The target is a DUF6129 domain-containing protein from Pseudomonadota.

Target sequence: MIAPELIETVCQALAGGNARRPGIDRELREAFPGIAFSLCDDNDIPSRHKPLTTGEGFALYGIGSNGHCATLTSDPESASGLAIALTDDDDED

Starting minibinder sequence: SNYRVTVTEDGDTVTATLTEVGPDGDKVVAIAEATKNDDGTTTLKATFLAKDGDTFTLTATIDKTLDDYRAKFIALQNEGLKWAKLFQ

Modelled complex:
């Protein structure tokens, strides 16, 4: 179970392009012990999965368990971790 | 359904493969790769393969050594999988 207040705090930490800063997952893991943090590419996430929330350059998905495997969840009560899905249109190139 | 964890090592990478063993044969359902970085940290990459063909991949850079991850993967063989804890 991940509290909504924790999700909001994580979003603030990821703001301003910080989601792409090297080591952001390590920093979050140190700041929130006991919470799993990972990165992924939002383009690789099947569209049937809904994020918990979105921000500039990222979407947050809950990480839950389905017995032997990790699952993605949009229900913070089912989540024990967060996946930071990087969104990048790369329109500036 | 029964599950098997196979741990292999090649160079700077240790891999855990989770296989579901069932009446229709063996099916890979997750792959975790831990790769040693130059600074002593480990890059973890885990791919989860759903029955309906959906897959997703999670990555992290963890302040643990490759030896630490080898031990974690062996523990997976013995306990049943809590893959989310690999990213803690």
């Amino acid at each position: 179970m991940i509290a909504p207040e924790l999700i909001e705090t994580v979003c603030q930490a990821l703001a301003g392009g910080n989601a792409r800063r090297p080591g952001i997952d390590r920093e979050l893991r140190e700041a929130f012990p006991g919470i799993a943090f990972s990165l992924c590419d939002d383009n690789d996430i099947p569209s049937r999965h809904k994020p918990l929330t979105t921000g500039e350059g990222f979407a947050l998905y809950g990480i839950g368990s389905n017995g032997h495997c990790a699952t993605l969840t949009s229900d913070p009560e089912s989540a024990s971790g967060l996946a930071i899905a990087l969104t990048d249109d790369d329109d500036e190139d | 359904s029964n599950y098997r964890v196979t741990v292999t090592e090649d160079g700077d990478t240790v891999t855990a493969t989770l296989t579901e063993v069932g009446p229709d044969g063996d099916k890979v359902v997750a792959i975790a790769e831990a790769t040693k970085n130059d600074d002593g940290t480990t890059t973890l990459k885990a791919t989860f393969l759903a029955k309906d063909g959906d897959t997703f991949t999670l990555t992290a850079t963890i302040d643990k050594t490759l030896d630490d991850y080898r031990a974690k993967f062996i523990a997976l063989q013995n306990e049943g999988l809590k893959w989310a804890k690999l990213f803690q």

Every structure and every effect described here comes from computer prediction rather than measurement.

## Design 1: K51E

K51E reverses the charge of a binder loop residue that has no steady contact with the target. The edited binder is predicted to outperform the starting design, so it becomes the template, the best design so far and the base for the next edit.

E51 makes no steady contact either. Elsewhere, binder W83 now hydrogen bonds to the backbone of target H68 through its own backbone instead of its side chain. Binder L18 loses its packing against H68, and binder D54 its salt bridge with target R48. These changes don't explain the gain.

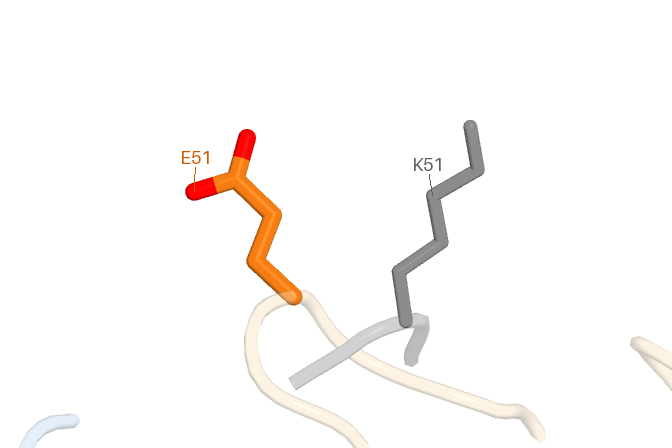
K51E, with the old binder laid onto the new pose, the old side chain in gray and the new one in orange; target residues, blue in close-ups, are too distant to appear here. Each close-up shows one of several predicted models, with close polar atoms joined by dashes; the text goes by what most predictions agree on, which may be fewer bonds.

## Design 2: V29L

V29L adds a carbon to a valine in the binder's third strand that only grazes target C69. The predicted verdict is neutral, and the template stays. Leucine grazes C69 too, suggesting that there is room for the extra bulk but little for it to do.

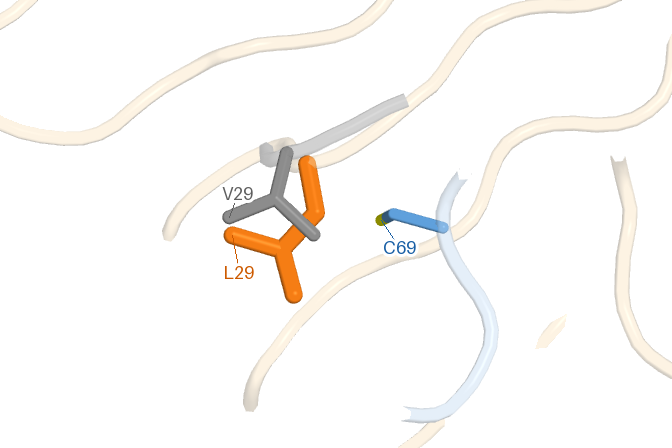
V29L beside target C69.

## Design 3: F48A

F48, in the binder's fourth strand, rests against target C69 and A70, and F48A trims it to a methyl group. On this target, the prediction is a large impairment. The binder can no longer be placed with confidence, so F48 stays. The ring probably supplies nonpolar packing that alanine is too short to replace.

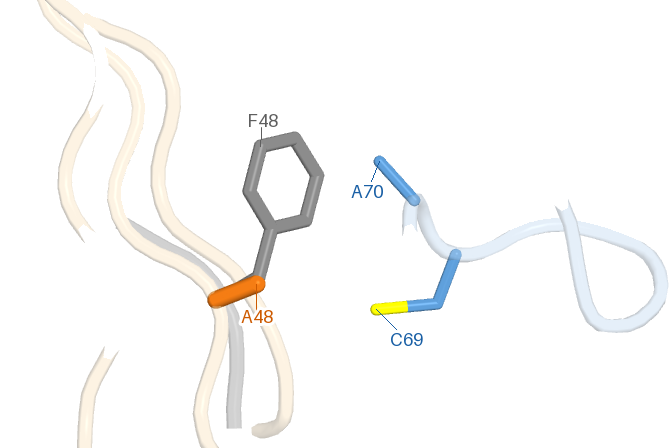
F48A laid onto the template's pose, with target C69 and A70.

## Design 4: F87V

F87V puts a small, branched side chain in the binder's second helix. The original phenylalanine lies against target S38, while its backbone hydrogen bonds to target R29 and the backbone of F37.

In the prediction, the edit appears to compromise binding severely, and it is dropped. No reliable arrangement of the complex emerges. The fit of the phenyl ring may be what holds this stretch of backbone in position for its hydrogen bonds.

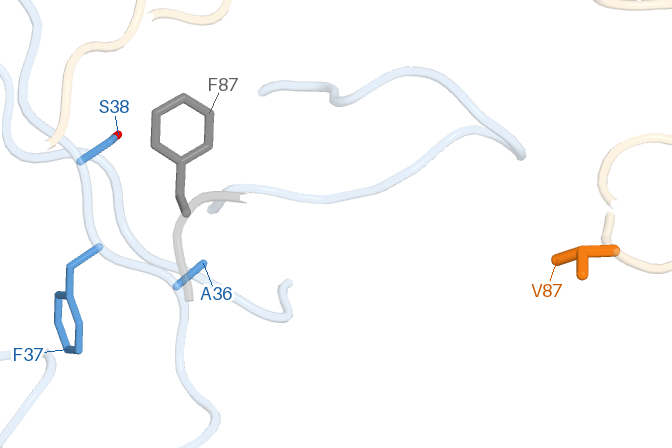
F87V laid onto the template's pose, with target A36, F37 and S38.

## Design 5: A50D

A50D adds a carboxylate in the binder's fourth strand, where alanine only just reaches target H49. With this edit, the binder is predicted to rank above the template, and K51E/A50D becomes the new template.

D50 sits against H49 and hydrogen bonds to it, so the gain plausibly comes from giving the histidine a polar partner. Elsewhere, binder L18 regains its contact with target H68, while binder W83 meets target C69 and loses its backbone-to-backbone bond with H68.

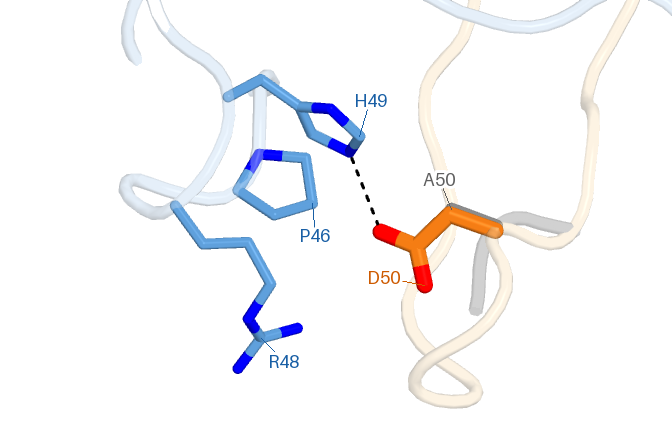
A50D with target P46, R48 and H49.

## Design 6: L18M

L18M swaps leucine for the more flexible methionine in the binder's second strand, where L18 touches target H68 and C69. The binder is expected to perform like the template, which is unchanged.

M18 keeps only the H68 contact, and the backbones of binder G80 and W83 gain hydrogen bonds to that same target residue. Either hydrophobic side chain seems adequate here.

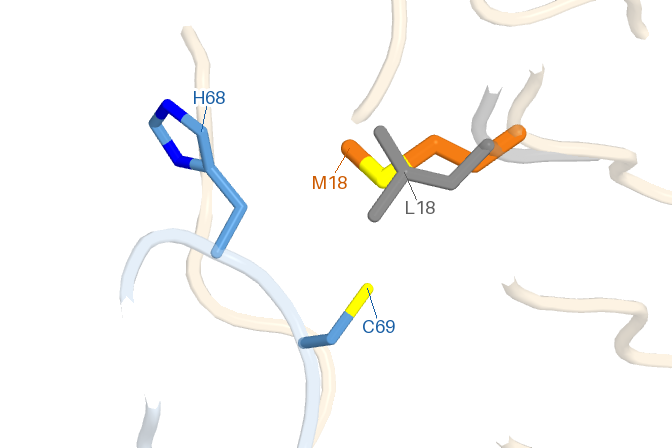
L18M with target H68 and C69.

## Design 7: F56H

F56H puts a smaller, polar ring in the binder's fifth strand, where phenylalanine leans on target T71 and L72. The computed verdict is a large loss, with no dependable placement of the binder, and F56 is retained. Histidine is probably a poor partner for the nonpolar surface of L72, since burying its nitrogens costs them their hydrogen bonds to water.

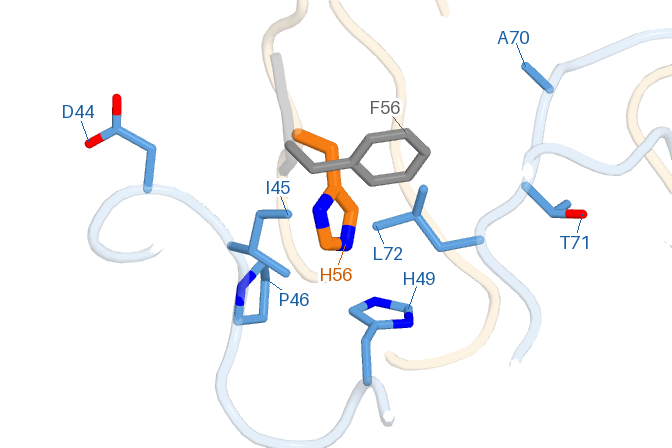
F56H laid onto the template's pose, with target residues including P46, H49, T71 and L72.

## Design 8: F87W

F87W enlarges the ring at binder position 87. In the current template, F87 lies against target A36 and S38 and makes backbone hydrogen bonds to target R29 and F37. The prediction is a major impairment, so the edit is left behind.

W87 still touches A36 and S38, but both hydrogen bonds disappear, and neighboring binder Q88 loses its packing against target G34. The larger ring likely pushes the backbone out of position.

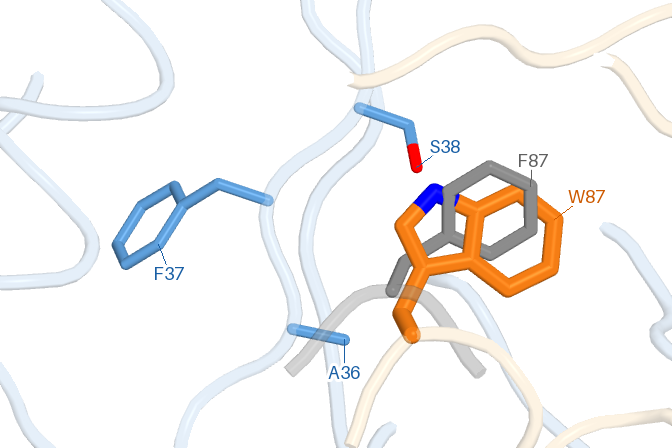
F87W with target A36, F37 and S38.

## Design 9: W83I

W83I replaces a tryptophan in the binder's second helix that touches target C69 and donates a hydrogen bond to the backbone of target H68. As modelled, the edit appears to weaken binding greatly, and W83 stays.

I83 makes only a backbone-to-backbone bond with H68. Isoleucine has neither the broad ring nor its NH donor, and new packing by binder V29 and A84, against target C69 and A70 respectively, apparently cannot compensate.

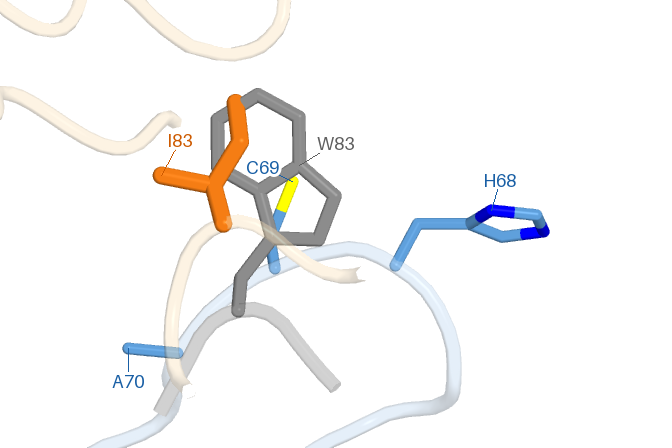
W83I with target H68, C69 and A70.

## Design 10: F87H

F87H keeps a flat ring against target A36 and S38 but makes it smaller and polar. With this edit, the binder is predicted to rank far below the template, which stands. The modelled complex is too uncertain to read contacts from. Aromatic character alone seems insufficient at this position, where size and polarity probably both matter.

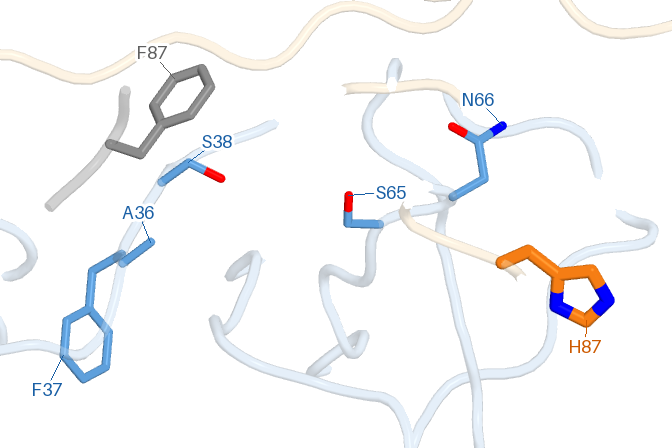
F87H laid onto the template's pose, with target A36, F37, S38, S65 and N66.

## Design 11: T57I

T57I trades a hydroxyl for more hydrocarbon in the binder's fifth strand, where threonine brushes target L39 and C40. The binder is predicted to underperform the template, so T57 is kept.

I57 engages those residues no more closely. Next door, binder L58 loses its contact with C40, and binder L18 comes away from target H68 and C69, though some contacts form elsewhere. The cost may be an indirect shift in how the binder sits.

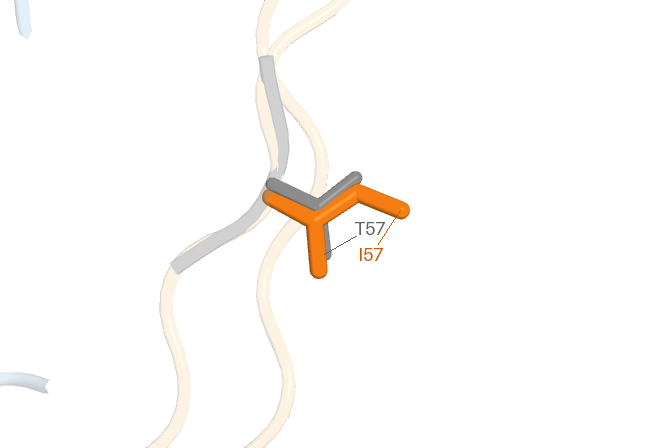
T57I, with no target residue near enough to be drawn.

## Design 12: L58E

L58, also in the binder's fifth strand, nestles against target C40 and I63, and L58E gives it a negative charge. The predicted verdict is a heavy loss. The binder finds no convincing position on the target, and the edit is discarded. A carboplate-free, oily side chain likely suits this patch because C40 and I63 offer no positive charge to offset burying an acid.

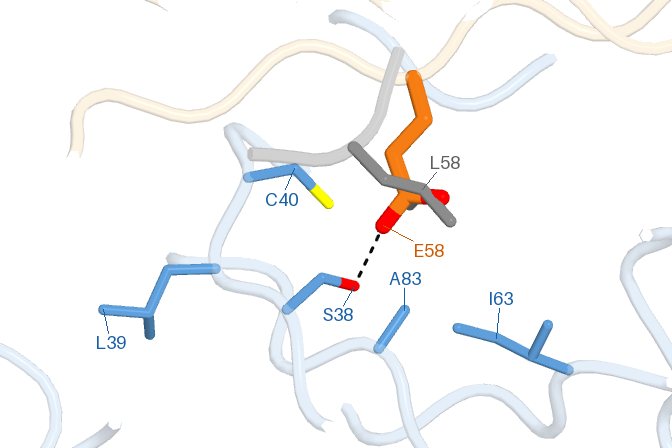
L58E with target S38, L39, C40, I63 and A83.

## Design 13: F87I

F87I keeps binder position 87 hydrophobic but removes the ring that covers target A36 and S38. The predicted result is an impairment, though a milder one than with valine, tryptophan or histidine. The template keeps F87.

I87 holds on to A36 but loses S38 and the backbone hydrogen bonds to target R29 and F37. Nonpolar bulk seems to do part of the job, with the flat shape needed for the rest.

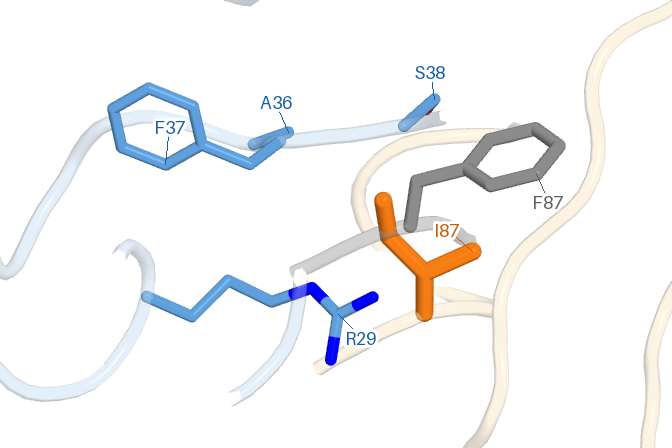
F87I with target R29, A36, F37 and S38.

## Design 14: A60I

A60I enlarges an alanine in the binder's fifth strand that lightly contacts target D25, R29 and F37. According to the prediction, binding suffers badly, so A60 remains.

I60 does gain packing against target R29 and S38. However, the flanking binder residues each lose a hydrogen bond: T59 from its side chain to the backbone of target L39, and T61 from its backbone to target D25. The extra bulk probably disturbs the strand's close fit.

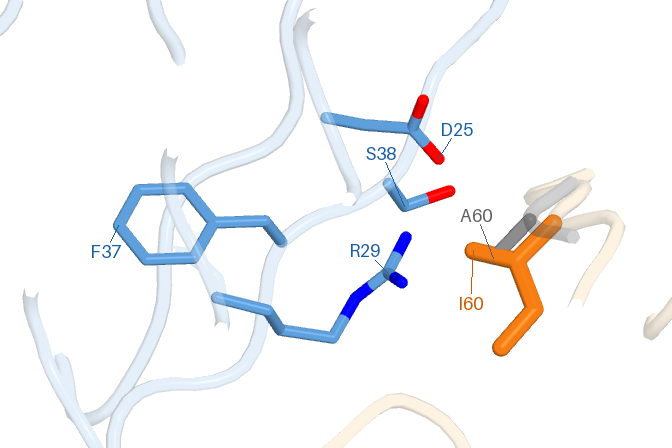
A60I with target D25, R29, F37 and S38.

## Design 15: T55V

T55V exchanges a hydroxyl for a methyl in the binder's fifth strand, where threonine skims target D44 and P46. With this edit, the binder is expected to rank below the template, and it is not carried forward.

V55 makes the same marginal contacts, while packing is lost between binder D50 and target H49, and between binder F87 and target A36. Other contacts appear, so the cause is unclear.

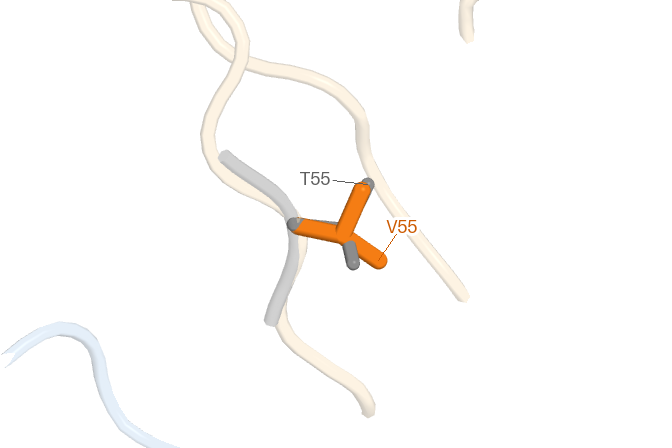
T55V, with no target residue close enough to be shown.

## Design 16: F87Y

F87Y adds a single hydroxyl to the binder ring that rests on target A36 and S38. The binder is predicted to underperform the template by a wide margin, and the edit is set aside.

Y87 makes only glancing contact with target R29, A36, F37 and S38, and the backbone hydrogen bonds are gone. The site may lack the room, or a polar partner, for the added hydroxyl.

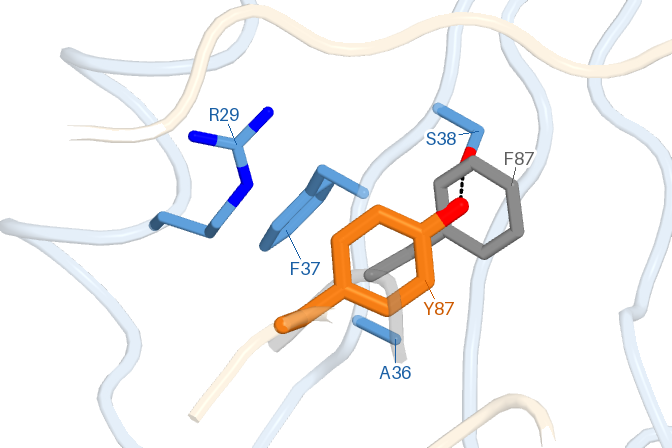
F87Y with target R29, A36, F37 and S38.

## Design 17: Q88L

Q88L changes the binder's C-terminal residue, which touches target G34 and A36 and hydrogen bonds to the backbone of G34. The computed verdict is neutral, and the template stays.

L88 gives up the hydrogen bond but lies against target G34, I35 and A36. The added nonpolar contact may roughly repay the lost bond.

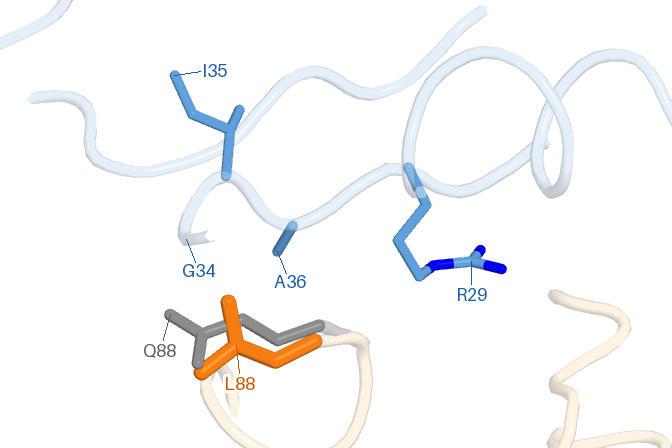
Q88L with target R29, G34, I35 and A36.

## What this target wants from a binder

The best design overall is K51E/A50D, which has a confidently modelled interface and is predicted to rank far above the start.

Final sequence: SNYRVTVTEDGDTVTATLTEVGPDGDKVVAIAEATKNDDGTTTLKATFLDEDGDTFTLTATIDKTLDDYRAKFIALQNEGLKWAKLFQ

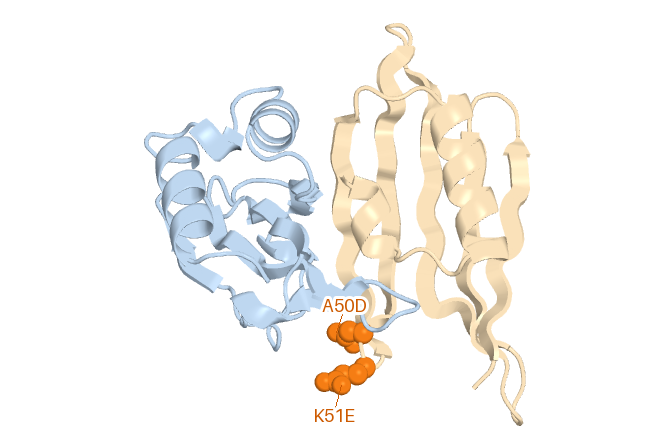
The final complex, with the target in pale blue, the binder in pale orange and the side chains changed by K51E/A50D as orange spheres.

The predictions favor a binder that combines backbone hydrogen bonds with closely fitted hydrophobic side chains. In the binder's fifth strand, T59 bonds to target L39, and T61 to target D25 and R29. The packing comes from binder F48 on target C69 and A70, F56 on target T71 and L72, and L58 on target C40 and I63. In the binder's second helix, the favored residues are tryptophan at 83, for target H68 and C69, and phenylalanine at 87, for target A36 and S38. Every replacement tried at 87 ranks lower, even the aromatic ones.

Acidic binder residues suit the polar parts of the site. D50 pairs with target H49, while D52 and D63, neither of them varied, form salt bridges with target R48 and R26. Glutamate is also favored over lysine at binder position 51, without a steady contact. The binder edits L18M, V29L and Q88L make little predicted difference.

The predictions argue against shrinking the binder's hydrophobic anchors or making them polar, adding bulk at A60, and replacing T55 or T57 with nonpolar residues. They also caution against judging an edit by one new contact: a salt bridge between binder D50 and target R48 appears in several designs that rank below their template.